Minibinder design against archaeal ribosomal protein uL30

The target is the archaeal large ribosomal subunit protein uL30.

Target sequence: MAKKAGQAAAVVAADVPATGASAPAPEHAKDANDVLLVAIRIRGDVKKNIDIKKTMGLLRLHHKHHAALVRASPAINGMLFKCKDTIAYGVIDKETLVALLKKKAKLTGRRVLDEASLKNLTGHASYEALADALLKGEVKYHELHKQIVPIFRLHPARGGFDKGIKVSYQQGGVLGYQGSGINKLLARMI

Starting binder sequence: GEEYEIPSEVEFEEDDDGKLEVFIELLFEPIKDPKDEDEIDVYGEWKEDDLLEIYIYKNGKEIMVKTIKFPPDEDPNDLINIVISLL

This is the structural model for those sequences.
Amino acid sequence: MAKKAGQAAAVVAADVPATGASAPAPEHAKDANDVLLVAIRIRGDVKKNIDIKKTMGLLRLHHKHHAALVRASPAINGMLFKCKDTIAYGVIDKETLVALLKKKAKLTGRRVLDEASLKNLTGHASYEALADALLKGEVKYHELHKQIVPIFRLHPARGGFDKGIKVSYQQGGVLGYQGSGINKLLARMI
Amino acid sequence: GEEYEIPSEVEFEEDDDGKLEVFIELLFEPIKDPKDEDEIDVYGEWKEDDLLEIYIYKNGKEIMVKTIKFPPDEDPNDLINIVISLL
């Protein structure tokens, strides 16, 4: 006595492509390690705190709306935390990093870092290739070449901030660690 | 009125299309209580010849968008004074 049941069903394979999307950002800033961060100076001079001014200078954040790429480490994370009431920072993803490079990367003398100069000065043939190298930690942006300006000068965030610039990200504002949320802010400033 | 120190910075830049832009940072610092400051940021882009479109932000909130006649070769201090007069 045999029972036979079966019907071949067509299998529709849906591939989820591996993207260049960055790994999920750590929930807390102190847990970031060996990941590419962007730090954006949001507020101007903070009077009477020389230690914060010195730390901002070490991060190359001398002016409001400047951005710097830094690689998370205990020392860097401590410096960013010291400045948390003046900056916004978080884990940059590839899509936003490529846009940043295309729109805001500059050479000395106010020249644009175009693809020809990018290849000549860094050895990378495209912004995507440079972004991959930066994300992997193979190069540091501020060490690429003397002619490449080591920071990005950004537009003020388009539309402004509903809660202004004096409220932390955790409280619905802009200041401090944003994890992956920094990418939405940065996109409004490119 | 209240006495203020108003440190200012002006930067000129060209965007990726070659158009002139100006960025102005003003910090209104009361002399008696410097921590009670107002931060003013201005972004301007020349739309044609002498017509400068400016966006003014106070403490991160956009408070004004205006087009003014200001040739790009004029004294930047005159532009700063115009911005202050609009506030």

All structures and effects on binding described here come from computational prediction and are at best informed guesses, not measurements.

Mutant 1. K61L leaves predicted binding essentially unchanged. In the binder's fifth strand, Lys61 rests against Lys163 and Gly164 of a target loop. Leucine keeps only the Gly164 contact, while a few others shift elsewhere, so the lysine's charge appears to matter little. The starting design remains the template, meaning the best design so far, on which the next mutant is built.

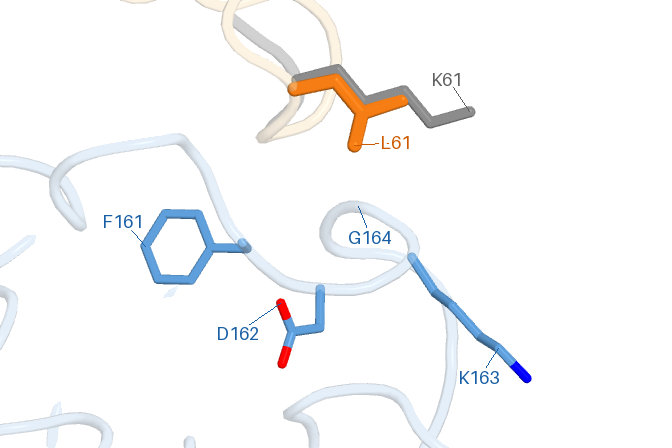
K61L near target residues Phe161 to Gly164, with the old side chain in gray, the new one in orange and the target's residues in blue. The close-ups each come from a single predicted structure, whose polar contacts are dashed; some don't hold up in repeat predictions, and the text doesn't count them.

Mutant 2. F23Y/E25S is computed to be favorable. Both positions lie in the binder's second strand. Tyr23 sits against the target's Arg153 and Pro156, as the phenylalanine did, whereas Ser25 largely withdraws from target Lys64, which the glutamate leaned on. Binder Leu27 gains contact with target Val46, and binder Glu29 loses its salt bridge to Lys47. This comparison alone cannot separate the two mutations, and both enter the template.

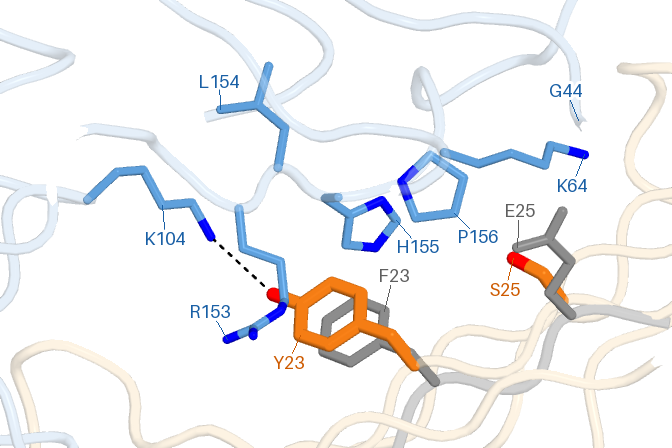
F23Y/E25S, with target residues including Lys64, Lys104, Arg153 and Pro156.

Mutant 3. Y23F performs on a par with the template in silico. The restored phenylalanine stays on the target's Pro156 and touches Leu154 in place of Arg153. Since the hydroxyl is dispensable, the previous gain probably came mainly from E25S. Tyr23 is retained.

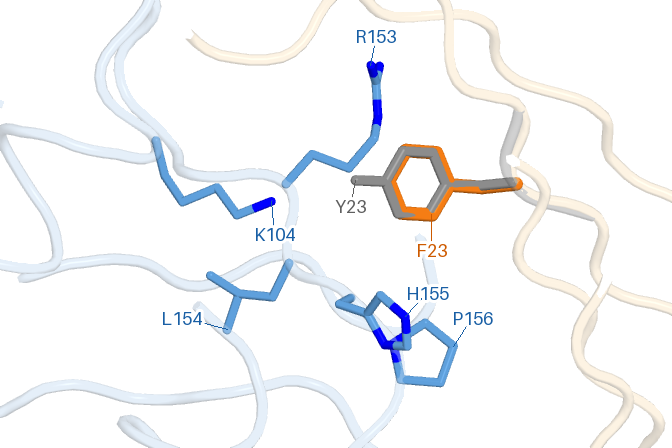
Y23F beside target Lys104 and the stretch from Arg153 to Pro156.

Mutant 4. With E14Q, predicted binding is about the same. Glu14, in the binder's first strand, makes a backbone hydrogen bond to target Lys106, while glutamine only grazes Lys106 and Arg110. The negative charge seems to contribute little, despite its basic neighbors. The template is unchanged.

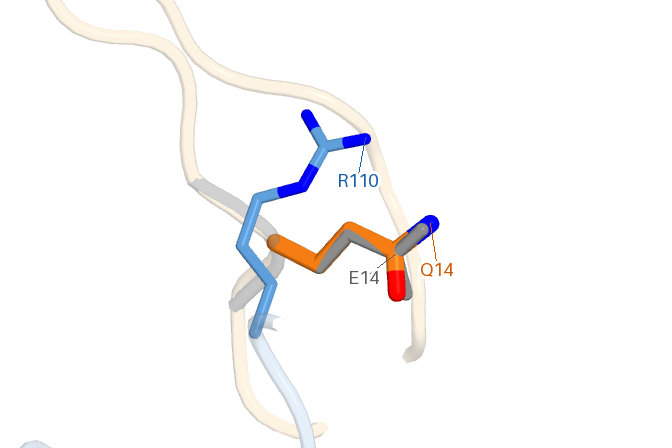
E14Q next to target Arg110.

Mutant 5. E37N outperforms the template in silico. In a binder loop, Glu37 forms salt bridges with the target's Arg43 and Lys166 and touches Val46. Asparagine gives these up for hydrogen bonds to Asp45 and Lys166, including a backbone bond to the latter. A neutral amide may suit this mixed-charge patch because it can donate a hydrogen bond to Asp45, which would repel a carboxylate. Asn37 is carried forward.

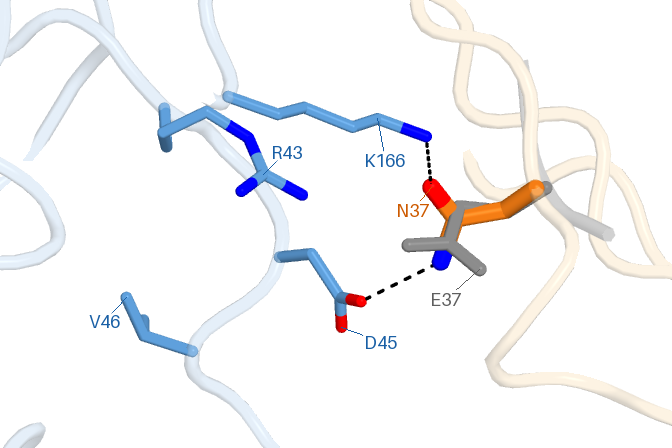
E37N among target Arg43, Asp45, Val46 and Lys166.

Mutant 6. E14I improves predicted binding. Binder Glu14 offers a backbone hydrogen bond to target Lys106 and a contact with Arg110, whereas isoleucine nestles against Lys106, Arg110, Arg111 and Val112. Lysine and arginine have long hydrocarbon stems, which together with the valine can form a nonpolar surface. As glutamine made no difference here, the gain likely comes from covering that surface rather than simply removing a charge. Ile14 joins the template.

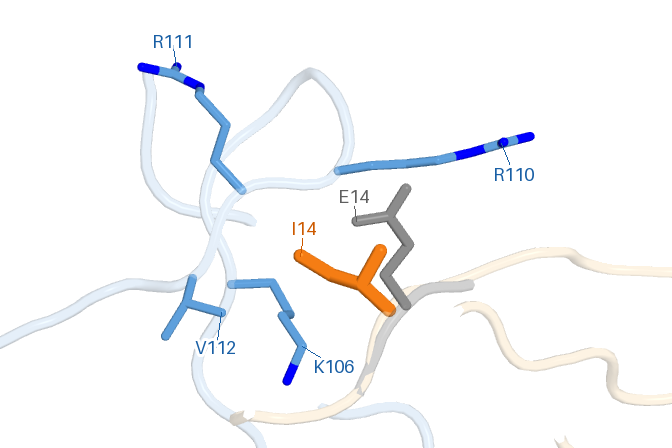
E14I against target Lys106, Arg110, Arg111 and Val112.

Mutant 7. P7E is neutral by the score. Pro7, in a loop near the binder's N terminus, scarcely reaches target Lys47, and glutamate forms a salt bridge with it. Binder Asn37 also gains a hydrogen bond to target Arg43, but binder Glu13 loses its salt bridge to Arg153. The changes may cancel, or the new ion pair may be worth little. Pro7 stays.

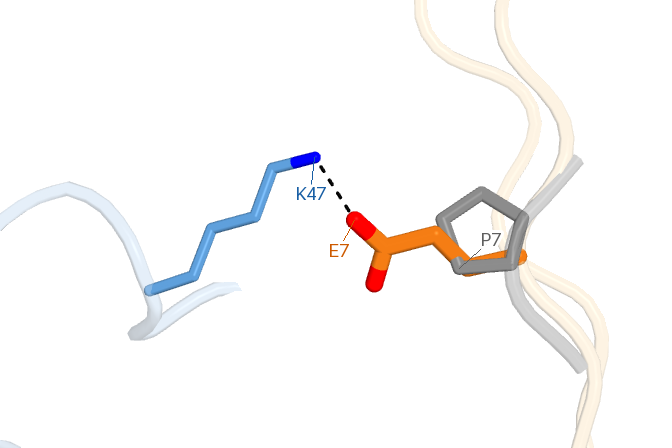
P7E beside target Lys47.

Mutant 8. S25Q is computed to be strongly unfavorable. Glutamine restores the contact with target Lys64 that the small serine mostly avoids, and binder Ile14 loses touch with Arg111. Both glutamate and glutamine appear inferior to serine here, which points to size. A long side chain may crowd Lys64, the salt-bridge partner of the binder's Glu39 and Asp41. Ser25 is kept.

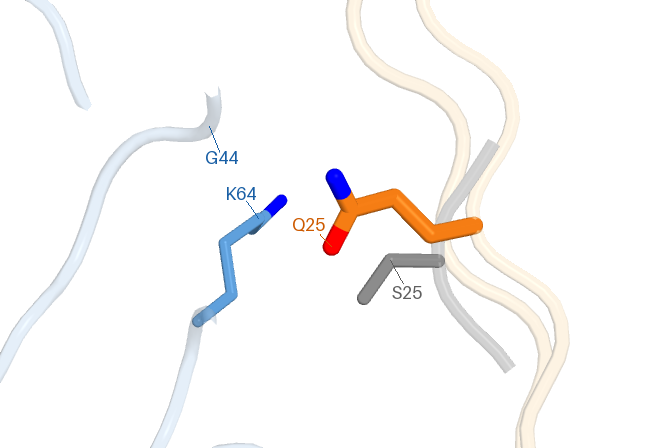
S25Q with target Gly44 and Lys64.

Mutant 9. E11Y/Y57H reduces predicted binding. Glu11, in the binder's first strand, touches target His63, hydrogen-bonds to His66 and forms a salt bridge with Arg153; tyrosine merely lies against Arg153. In the fourth strand, Tyr57 covers target His155 and Pro156, but the smaller histidine reaches only Pro156. Binder Ile14 and Tyr23 also shed contacts. Either mutation could account for the decline, and neither is adopted.

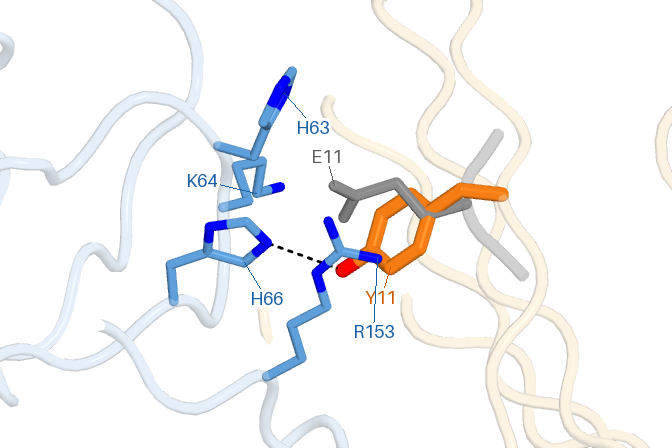
E11Y, with target His63, Lys64, His66 and Arg153.

Mutant 10. D41N is inferior to the template by the score. Asp41, in the binder's third strand, forms a salt bridge with target Lys64 and rests on His65. Asparagine has nearly the same shape and still touches both, but an ordinary hydrogen bond replaces the salt bridge. This suggests that the negative charge itself matters, and Asp41 remains.

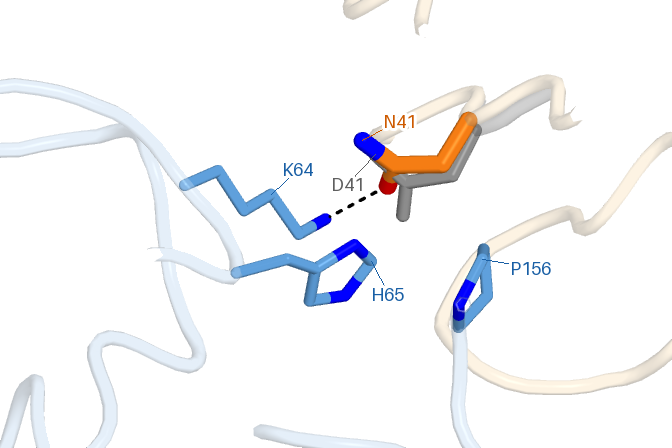
D41N near target Lys64, His65 and Pro156.

Mutant 11. F12Y makes no appreciable difference to predicted binding. Phe12, in the binder's first strand, only brushes the target's Arg110 and Arg153, and tyrosine just skims Arg110. The added hydroxyl finds no partner on the target, and a new salt bridge elsewhere, from binder Glu5 to Lys47, brings no net benefit. The template keeps Phe12.

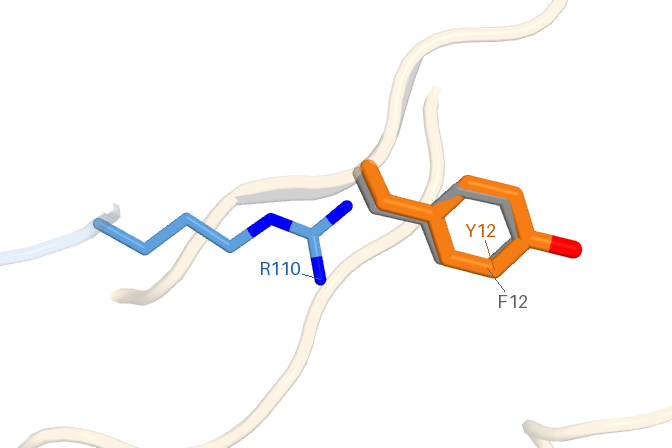
F12Y near target Arg110.

Mutant 12. E39R underperforms severely in silico. Glu39, in the binder's third strand, forms salt bridges with the target's Arg43 and Lys64, hydrogen-bonds to the backbone of Gly44 and lies against Ile165. With arginine, the binder can no longer be placed reliably on the target, so no new contacts can be described. A longer, positive side chain between two basic residues would be expected to disrupt this network. The mutation is discarded.

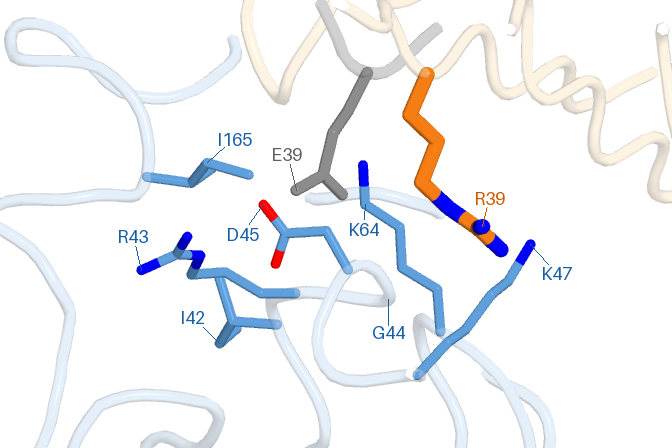
E39R, with target residues including Arg43, Gly44, Lys64 and Ile165.

Mutant 13. L26M/Y43W sharply reduces predicted binding. Neither leucine nor methionine at position 26, in the binder's second strand, holds a lasting contact with the target. In the third strand, Trp43 meets target His155 and Pro156 as Tyr43 did, but the binder shifts, and its Glu11 loses the hydrogen bond to His66 and its packing against Arg153. The larger ring may push the binder out of position, although an effect of Met26 on the binder's own fold cannot be excluded. Both are dropped.

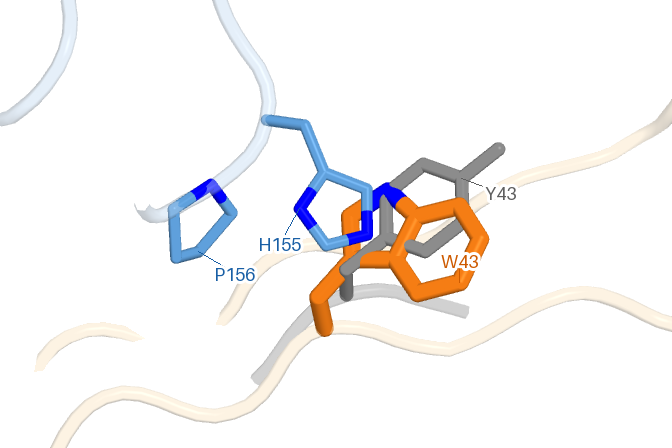
Y43W against target His155 and Pro156.

Mutant 14. E39D/Y57W is far inferior by the score, and the model finds no dependable placement for the binder. Aspartate keeps the charge of binder Glu39 but may be too short to link the target's Arg43, Gly44 and Lys64. Tryptophan may be too bulky where binder Tyr57 meets His155 and Pro156. Neither mutation is tested alone, so the cause stays open, and the template stands.

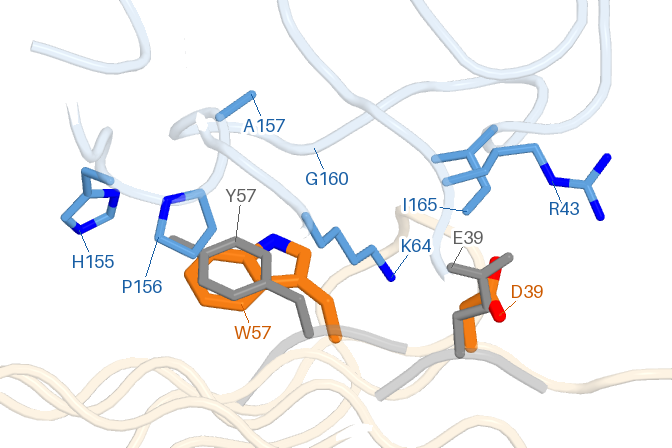
E39D/Y57W, with target residues including Arg43, Lys64, His155 and Pro156.

Mutant 15. E9S/G60D is computed to be unfavorable. In the binder's first strand, Glu9 hydrogen-bonds to target His63, which serine hardly reaches. In a binder loop, Gly60 makes a backbone-to-backbone hydrogen bond with target Phe161. Aspartate trades this for a salt bridge to Lys64, a hydrogen bond to His65 and contacts with Phe161 and Ile165. These additions may fail to repay the lost bonds, or the loop may need glycine's flexibility. Neither mutation is kept.

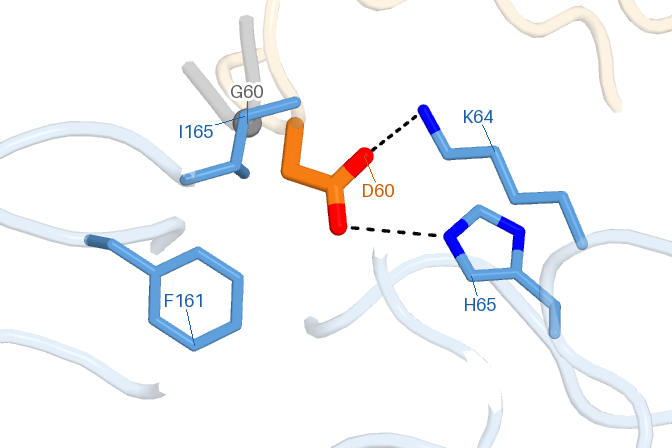
G60D among target Lys64, His65, Phe161 and Ile165.

Mutant 16. I14A/E29W underperforms the template by a wide margin in silico. Alanine retains only target Arg110 from the surface that binder Ile14 covers. Glu29, in a binder loop, sits near the like-charged target Asp45 but forms a salt bridge with Lys47; tryptophan loses that bridge and makes only glancing contact with Asp45. Binder Asn37 also loses its hydrogen bond to Asp45. The result fits the earlier benefit of isoleucine, though either mutation may contribute, and both are rejected.

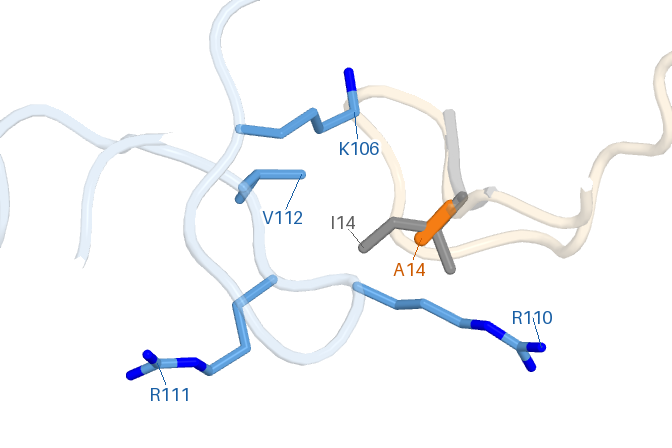
I14A facing target Lys106, Arg110, Arg111 and Val112.

Mutant 17. With L20Y, predicted binding is greatly reduced, and the binder's position on the target becomes uncertain. Leu20, in the binder's second strand, is only marginally in contact with target Arg110, so the contacts do not explain the result. The larger ring might disturb the binder's own packing. Leu20 stays.

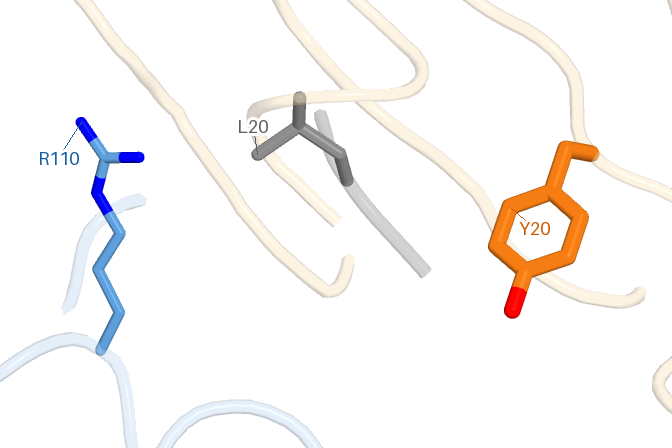
L20Y, overlaid on the template's pose, near target Arg110.

Mutant 18. F12Q is level with the template by the score. Glutamine forms a hydrogen bond to target Arg110, which binder Phe12 only brushes, and binder Glu5 again pairs with Lys47. Phenylalanine, tyrosine and glutamine all fare alike, suggesting that this position is tolerant and contributes little. The mutation is not carried forward.

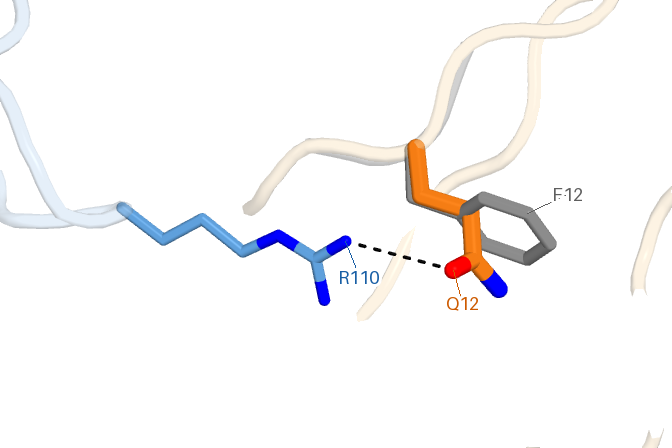
F12Q beside target Arg110.

The best design overall is the template established by mutant 6, which carries E14I/F23Y/E25S/E37N. It is far superior to the starting design by the score, and its interface is predicted with confidence.

Final binder sequence: GEEYEIPSEVEFEIDDDGKLEVYISLLFEPIKDPKDNDEIDVYGEWKEDDLLEIYIYKNGKEIMVKTIKFPPDEDPNDLINIVISLL

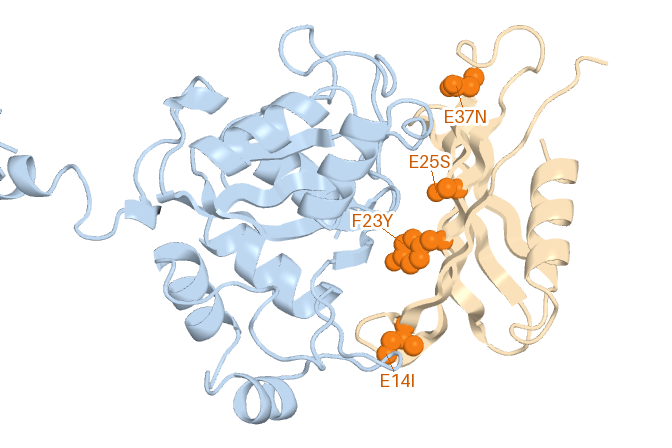
The final complex, with the target in pale blue, the binder in pale orange and the side chains that differ from the start as orange spheres.

On this largely basic surface, the predictions favor a binder with acidic side chains at particular sites. Glu39 links the target's Arg43, Gly44 and Lys64, and Asp41 also pairs with Lys64. Glu11 reaches target His66 and Arg153, and Glu9 bonds to His63, although these two are changed only in double mutants. Further salt bridges run from binder Glu13, Asp16 and Glu29 to target Arg153, Lys103 and Lys47, respectively.

Elsewhere, the predictions favor uncharged residues of suitable size: a branched hydrophobic Ile14 against the target's Lys106 and Arg110 to Val112, a small Ser25 beside Lys64, and a neutral Asn37 bonding to Asp45 and Lys166. Binder Tyr43 and Tyr57 cover target His155 and Pro156, and Gly60 bonds to the backbone of Phe161. Position 23 accepts phenylalanine or tyrosine, and positions 7, 12 and 61 tolerate the substitutions tried.

The predictions argue against arginine at binder position 39, loss of the charge at 41, a long side chain at 25 and tyrosine at 20. Tryptophan at 29, 43 or 57 also calls for caution, though each appears only alongside another mutation. An extra salt bridge or hydrogen bond does not by itself ensure better predicted binding.